Researcher: A tryptophan stands out at this site, between a hydrophobic patch and a row of acidic side chains. The target is an RNA polymerase sigma-70 factor from Bacteroidales: MQTLSADIQQFNTLFANYQQRFIHFARNYVCDQSVAEDIVMESFMYYWENRNSLEPNSNAPAYILTAIKNKSLNYLRTKMIHAKAEDHFRTHQDRVMQANLISLEACDPQELFSSEAEGIVKEVLSTLPELTREIFIKSRFANQSYKEIATQLNVTEKSIEFHISKTLKVLRVALKDYLPGLLVWLSFGSYIM

The starting design is a 63-residue minibinder: MNLEIALEFYSFVISLASRGYSMRETYKEFKKLRRRNRNFDDEDLRRFMRILFLVYLRKELLA

How do they meet?

Modeller: Binder helix 2 faces the acidic row, and helix 3 crosses the hydrophobic patch. All structures and changes in binding here are computed, not measured.

Researcher: The first step changes binder Arg24 to Ser. The arginine, on helix 2, forms salt bridges with target Glu42 and Glu49 and rests on Met45.

Modeller: Predicted affinity falls sharply, and no reliable pose emerges. Serine probably lacks both the charge and the reach to engage those glutamates.

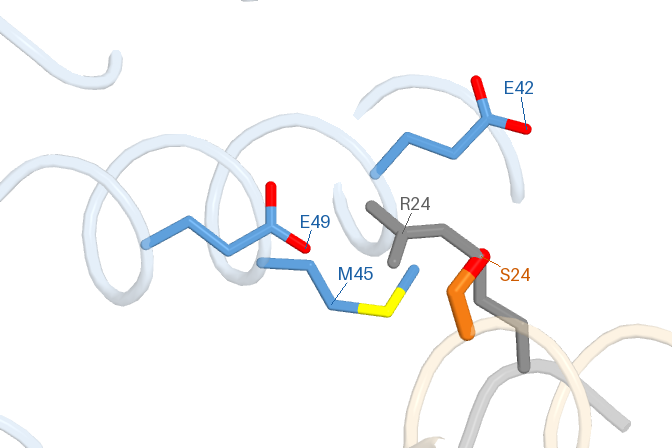
Binder Arg24 to Ser, with the old side chain gray, the new one orange, and target Glu42, Met45 and Glu49 blue. Each close-up shows one of several predicted models, with close polar atoms joined by dashes; the discussion ignores those that don't recur across predictions.

Researcher: What about Arg24 to Val with Leu61 to Tyr? That leucine, near the end of helix 3, touches target Leu4, Ser5 and Ile8.

Modeller: The pair underperforms in silico, with no dependable placement. Valine cannot make salt bridges, but this step cannot separate the two edits.

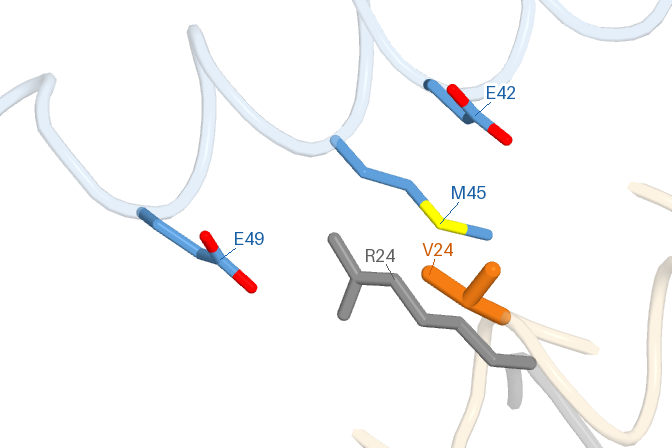
Arg24 to Val beside target Glu42, Met45 and Glu49.

Researcher: On helix 3, Arg46 lies against target Gln19 and Gln20. How does Arg46 to Lys fare?

Modeller: It is a poorer predicted binder, and its pose is uncertain. Keeping a long, positive side chain is apparently not enough.

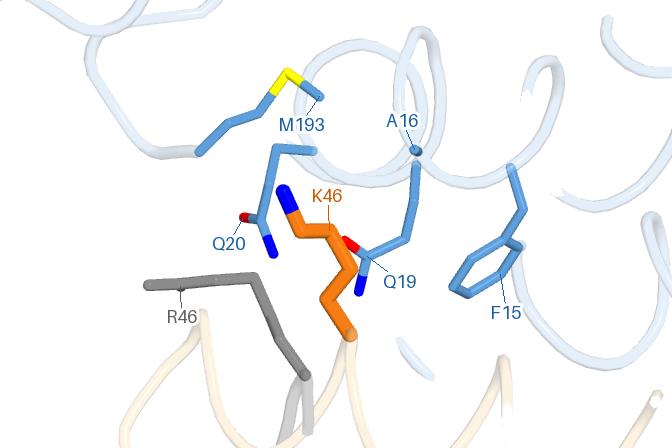
Arg46 to Lys near target Phe15, Gln19 and Gln20.

Researcher: And Arg24 to Val alone, at the contact with target Glu42, Met45 and Glu49?

Modeller: The calculation disfavors it and finds no convincing pose. A small hydrophobic group seems unable to replace the salt bridges, even with a methionine nearby.

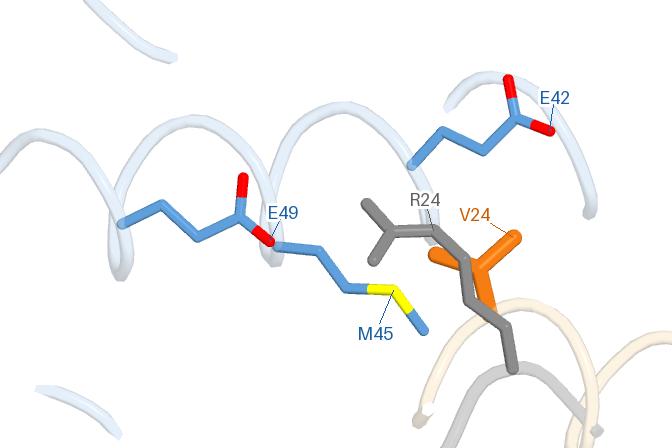
Arg24 to Val facing target Glu42, Met45 and Glu49.

Researcher: Next is Phe53 to Arg. This helix 3 ring sits among target Phe11, Phe15, Met41 and Met45.

Modeller: It underperforms badly in silico and cannot be placed reliably. Burying a charge in that nonpolar patch is probably costly.

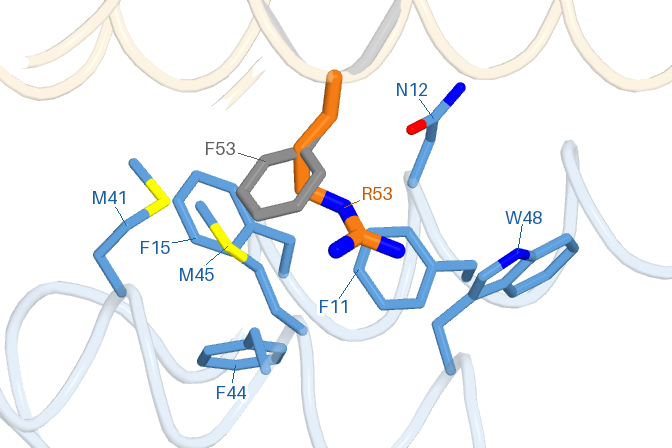
Phe53 to Arg, laid onto the earlier design's pose, among target Phe11, Phe15, Met41 and Met45.

Researcher: What does Phe53 to Val do in the same patch?

Modeller: Predicted affinity falls, again without a trustworthy pose. Valine is nonpolar but probably too short to fill the ring's space.

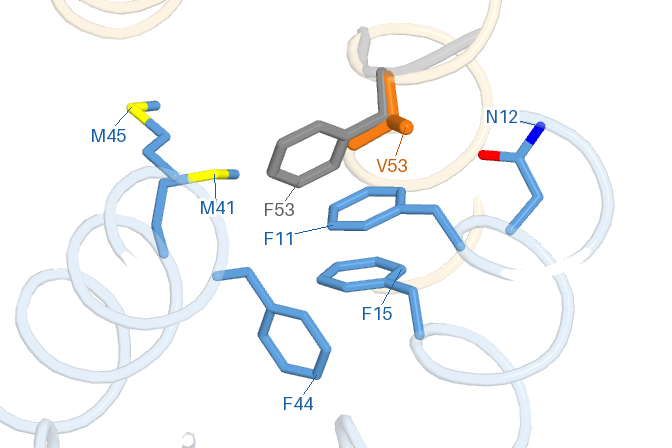
Phe53 to Val, laid onto the earlier design's pose, among target Phe11, Phe15, Met41 and Met45.

Researcher: How about Arg46 to Asn, where the arginine meets target Gln19 and Gln20?

Modeller: That outperforms the start in silico and becomes the working design. Asn46 only grazes target Phe15, Ala16 and Gln19. Binder Lys31, Leu61 and Leu62 gain packing against target Asp38, Trp48 and Leu4 respectively, while binder Phe53 loses target Met45. A shorter side chain may let the helices settle more comfortably.

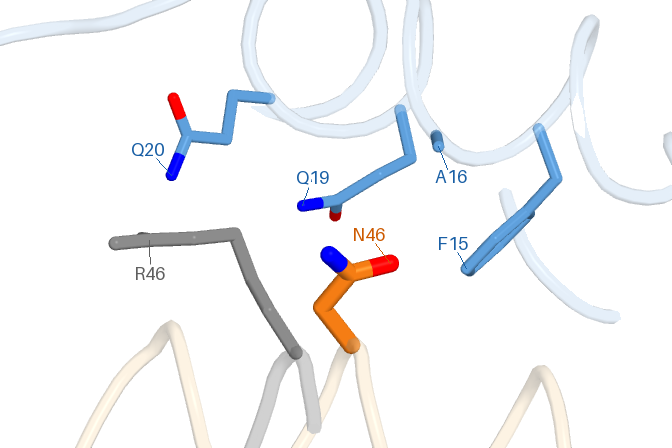
Arg46 to Asn near target Phe15, Ala16, Gln19 and Gln20.

Researcher: Now Leu45 to Phe with Leu57 to Val, both on helix 3. Leu45 touches target Glu37 and Met41, and Leu57 touches target Ile8, Phe11 and Trp48.

Modeller: This is a poorer predicted binder than the working design. Phe45 adds target Ile23, and binder Asn46 gains a hydrogen bond to target Gln19, but Val57 loses target Phe11. That loss may outweigh the gains, though neither edit is isolated.

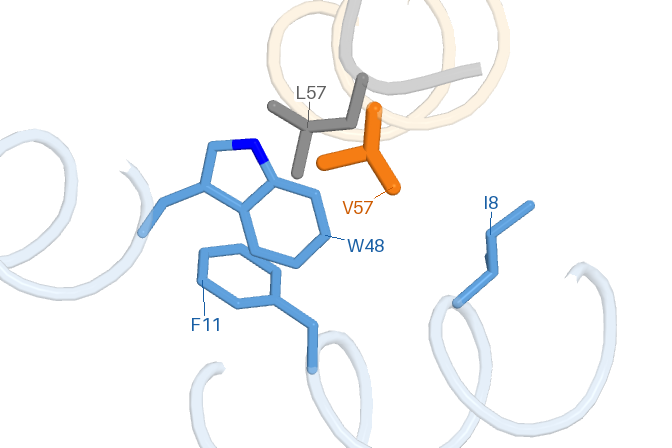
Leu57 to Val beside target Ile8, Phe11 and Trp48.

Researcher: Then Arg24 to Tyr with Phe53 to Trp? The arginine still pairs with target Glu42 and Glu49, and the phenylalanine meets target Phe11 and Phe15.

Modeller: The calculation strongly disfavors them and gives no credible pose. Lost salt bridges, an oversized ring or both could be responsible.

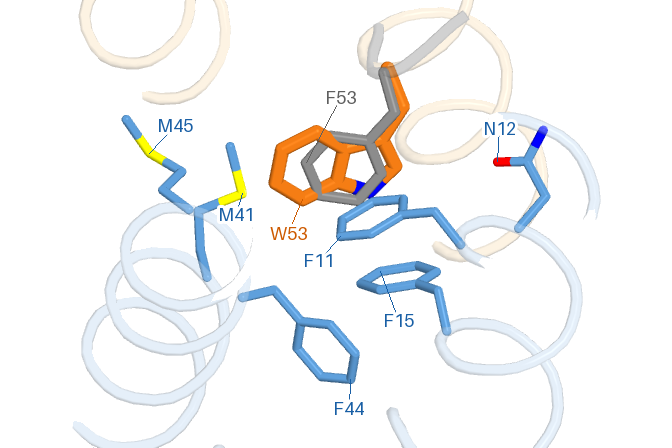
Phe53 to Trp among target Phe11, Phe15, Met41 and Met45.

Researcher: Binder Leu61 now covers target Leu4, Ile8 and Trp48. What follows from Leu61 to Ala?

Modeller: Predicted affinity falls. Alanine keeps only target Leu4, which binder Leu62 stops touching. This end of the helix seems to need leucine's bulk.

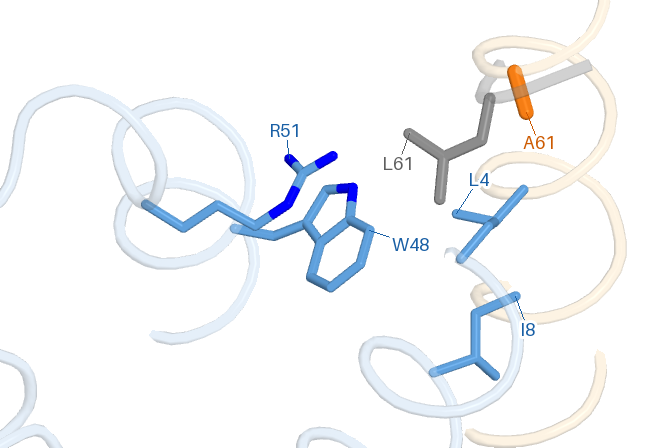
Leu61 to Ala beside target Leu4, Ile8 and Trp48.

Researcher: What of Arg24 to Asn, at the salt bridges to target Glu42 and Glu49?

Modeller: It is a far poorer predicted binder, with no settled pose. A short, neutral amide apparently cannot stand in for a long cation.

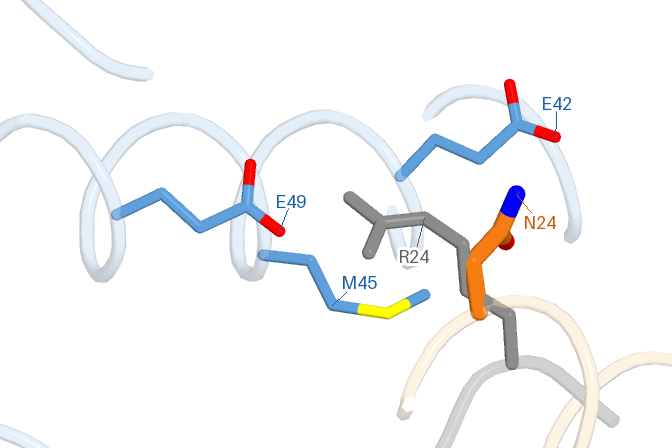
Arg24 to Asn beside target Glu42, Met45 and Glu49.

Researcher: And Phe53 to Leu, where the ring contacts target Phe11 and Phe15?

Modeller: Predicted affinity falls steeply, and the placement is unreliable. Together with valine, this suggests the patch selects for phenylalanine's size and flat shape as well as hydrophobicity.

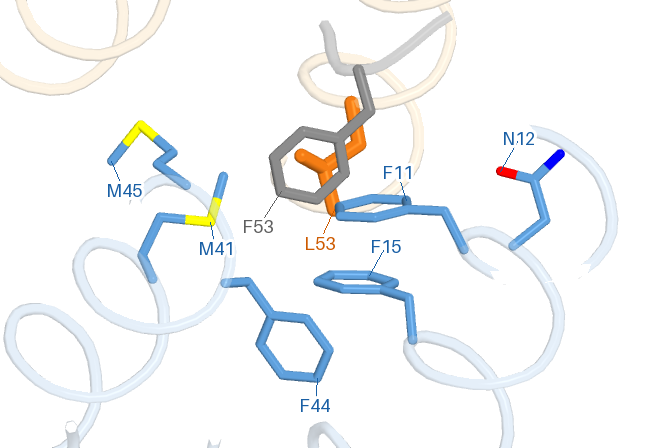
Phe53 to Leu among target Phe11, Phe15, Met41 and Met45.

Researcher: Binder Asn46 just brushes target Phe15, Ala16 and Gln19. How does Asn46 to Gln compare?

Modeller: It underperforms in silico. Glutamine presses against target Phe15 and Gln19, but binder Leu61 loses target Ile8. The extra length may shift the helix at the expense of its far end.

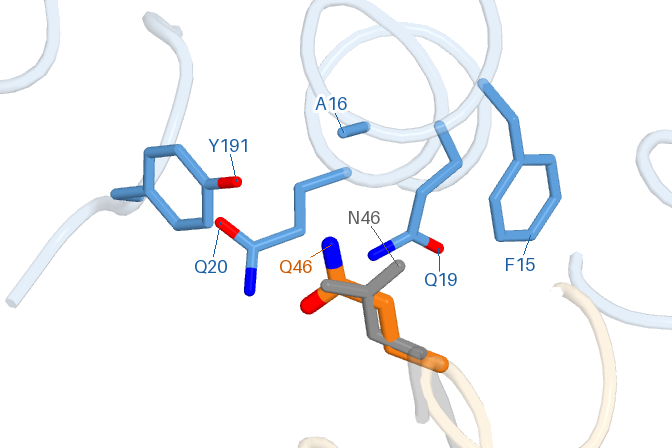
Asn46 to Gln near target Phe15, Ala16 and Gln19.

Researcher: Next is Leu57 to Ala, where the leucine touches target Ile8, Phe11 and Trp48.

Modeller: It is disfavored by the calculation. Ala57 trades target Phe11 for Leu4, and binder Arg50 and Phe53 both lose target Phe15. Despite some new contacts elsewhere, the helix probably sits less well without the leucine.

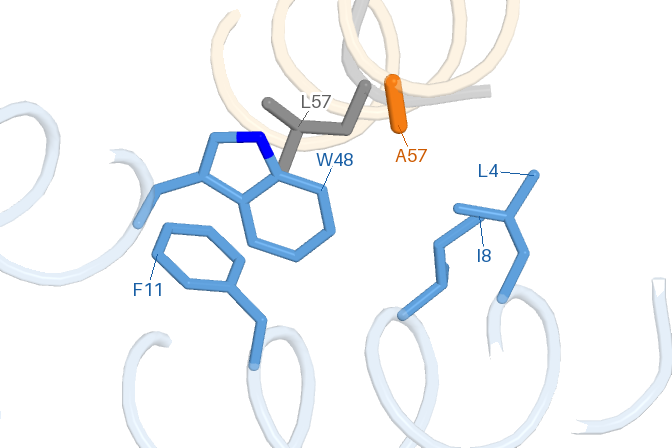
Leu57 to Ala beside target Leu4, Ile8, Phe11 and Trp48.

Researcher: Suppose that same Leu57 to Ala comes with Arg58 to Leu. The arginine only skims target Ile8.

Modeller: The combination also underperforms the working design in silico. Ala57 again misses target Phe11, Leu58 makes no lasting contact, and binder Glu60 loses its hydrogen bond to target Trp48. A leucine one position along apparently cannot fill the gap.

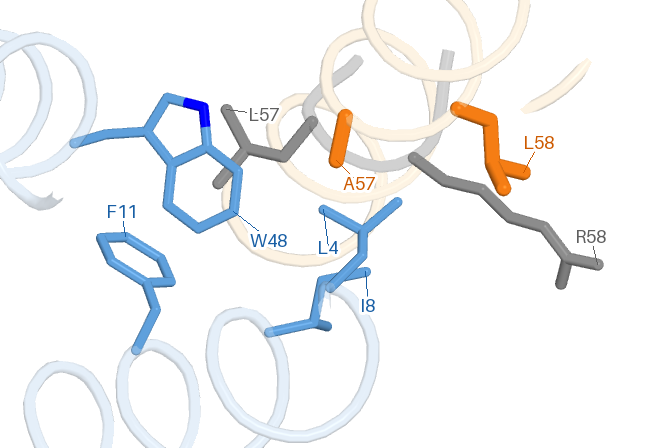
Leu57 to Ala and Arg58 to Leu near target Leu4, Ile8, Phe11 and Trp48.

Researcher: What about Asn46 to Val with Leu54 to Asn? Both old residues make glancing contacts, the first with target Phe15, Ala16 and Gln19, the second with target Ile8 and Asn12.

Modeller: Predicted affinity rises, and both edits enter the working design. Val46 grazes target Phe15 and Gln19, Asn54 grazes target Ile8, and binder Tyr27 gains target Met45. These contacts do not explain the result, and neither edit can take sole credit.

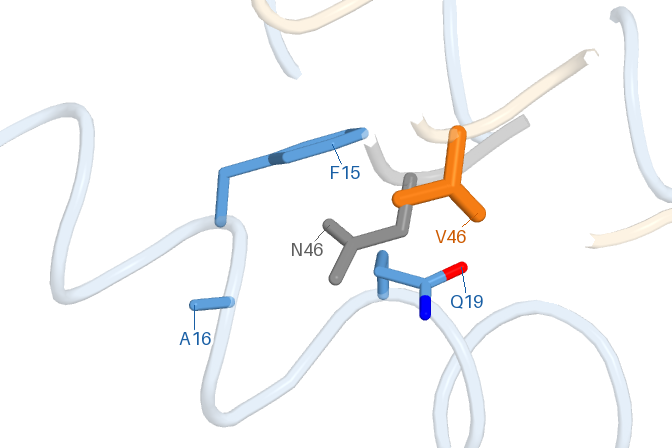
Asn46 to Val near target Phe15, Ala16 and Gln19.

Researcher: Now Val46 to Gln with Leu61 to Tyr. The valine lightly meets target Phe15 and Gln19, while the leucine covers target Leu4, Ile8 and Trp48.

Modeller: That gives a poorer predicted binder. Gln46 lies against target Phe15 and Gln19. Tyr61 hydrogen-bonds to target Asp7 but gives up Ile8 and Trp48, and binder Phe53, Leu57 and Glu60 also lose contacts. Disturbed packing along helix 3 may be the cost, from either edit or both.

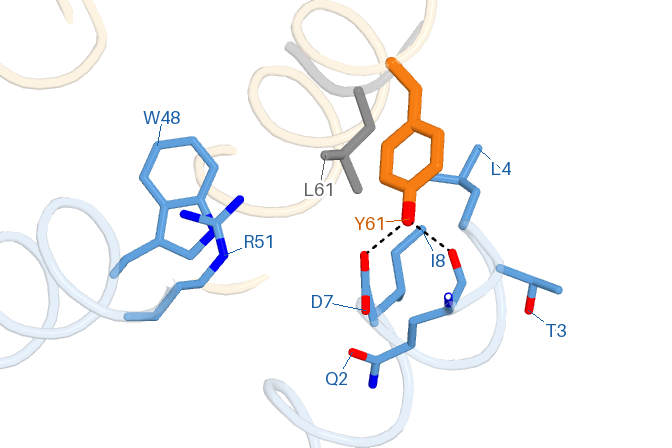
Leu61 to Tyr beside target Leu4, Asp7, Ile8 and Trp48.

Researcher: And Asp42 to Ser? This helix 3 aspartate sits close to target Glu37, which is also negative.

Modeller: The calculation favors it, and it joins the working design. Ser42 hydrogen-bonds to target Glu37, plausibly turning repulsion into attraction. Binder Val46 now rests on target Phe15, and binder Phe53 regains target Met45.

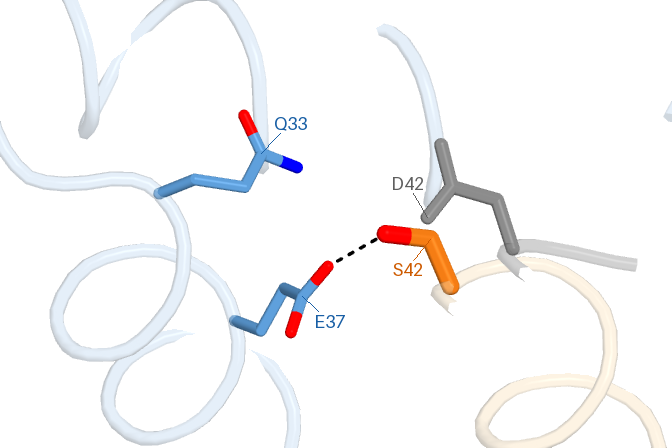
Asp42 to Ser beside target Gln33 and Glu37.

Researcher: Which design comes out best overall?

Modeller: The one carrying Asp42 to Ser, Arg46 to Val and Leu54 to Asn. It is a far better predicted binder than the start, with a confidently modelled interface: MNLEIALEFYSFVISLASRGYSMRETYKEFKKLRRRNRNFDSEDLVRFMRILFNVYLRKELLA

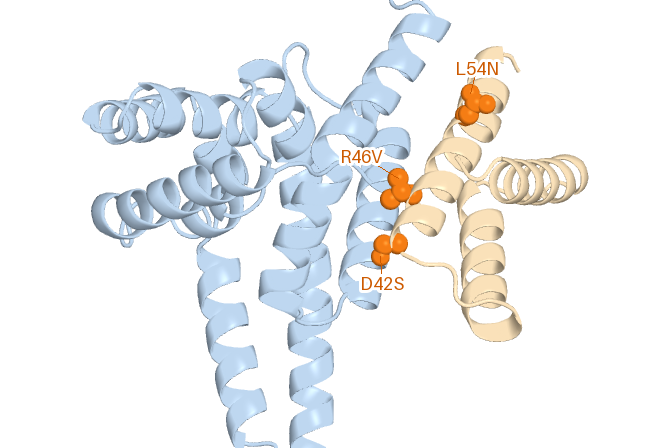
The final complex, with the target pale blue, the binder pale orange, and side chains that differ from the start as orange spheres.

Researcher: So what does this target want from a binder?

Modeller: The predictions favor two anchors: Arg24 reaching target Glu42 and Glu49, and Phe53 against target Phe11, Phe15 and Met45. They also favor leucines at binder positions 57 and 61, covering the patch around target Ile8 and Trp48. Binder position 46 does best with a compact, uncharged side chain, and position 42 with a neutral hydrogen-bond donor. Binder Tyr27, Lys31 and Arg34 also engage the acidic row in the model, though no edit tests them.

Within the binder, the predictions argue against removing the arginine at 24, replacing the ring at 53, shrinking 57 or 61, putting a long side chain at 46, or leaving a negative charge beside target Glu37.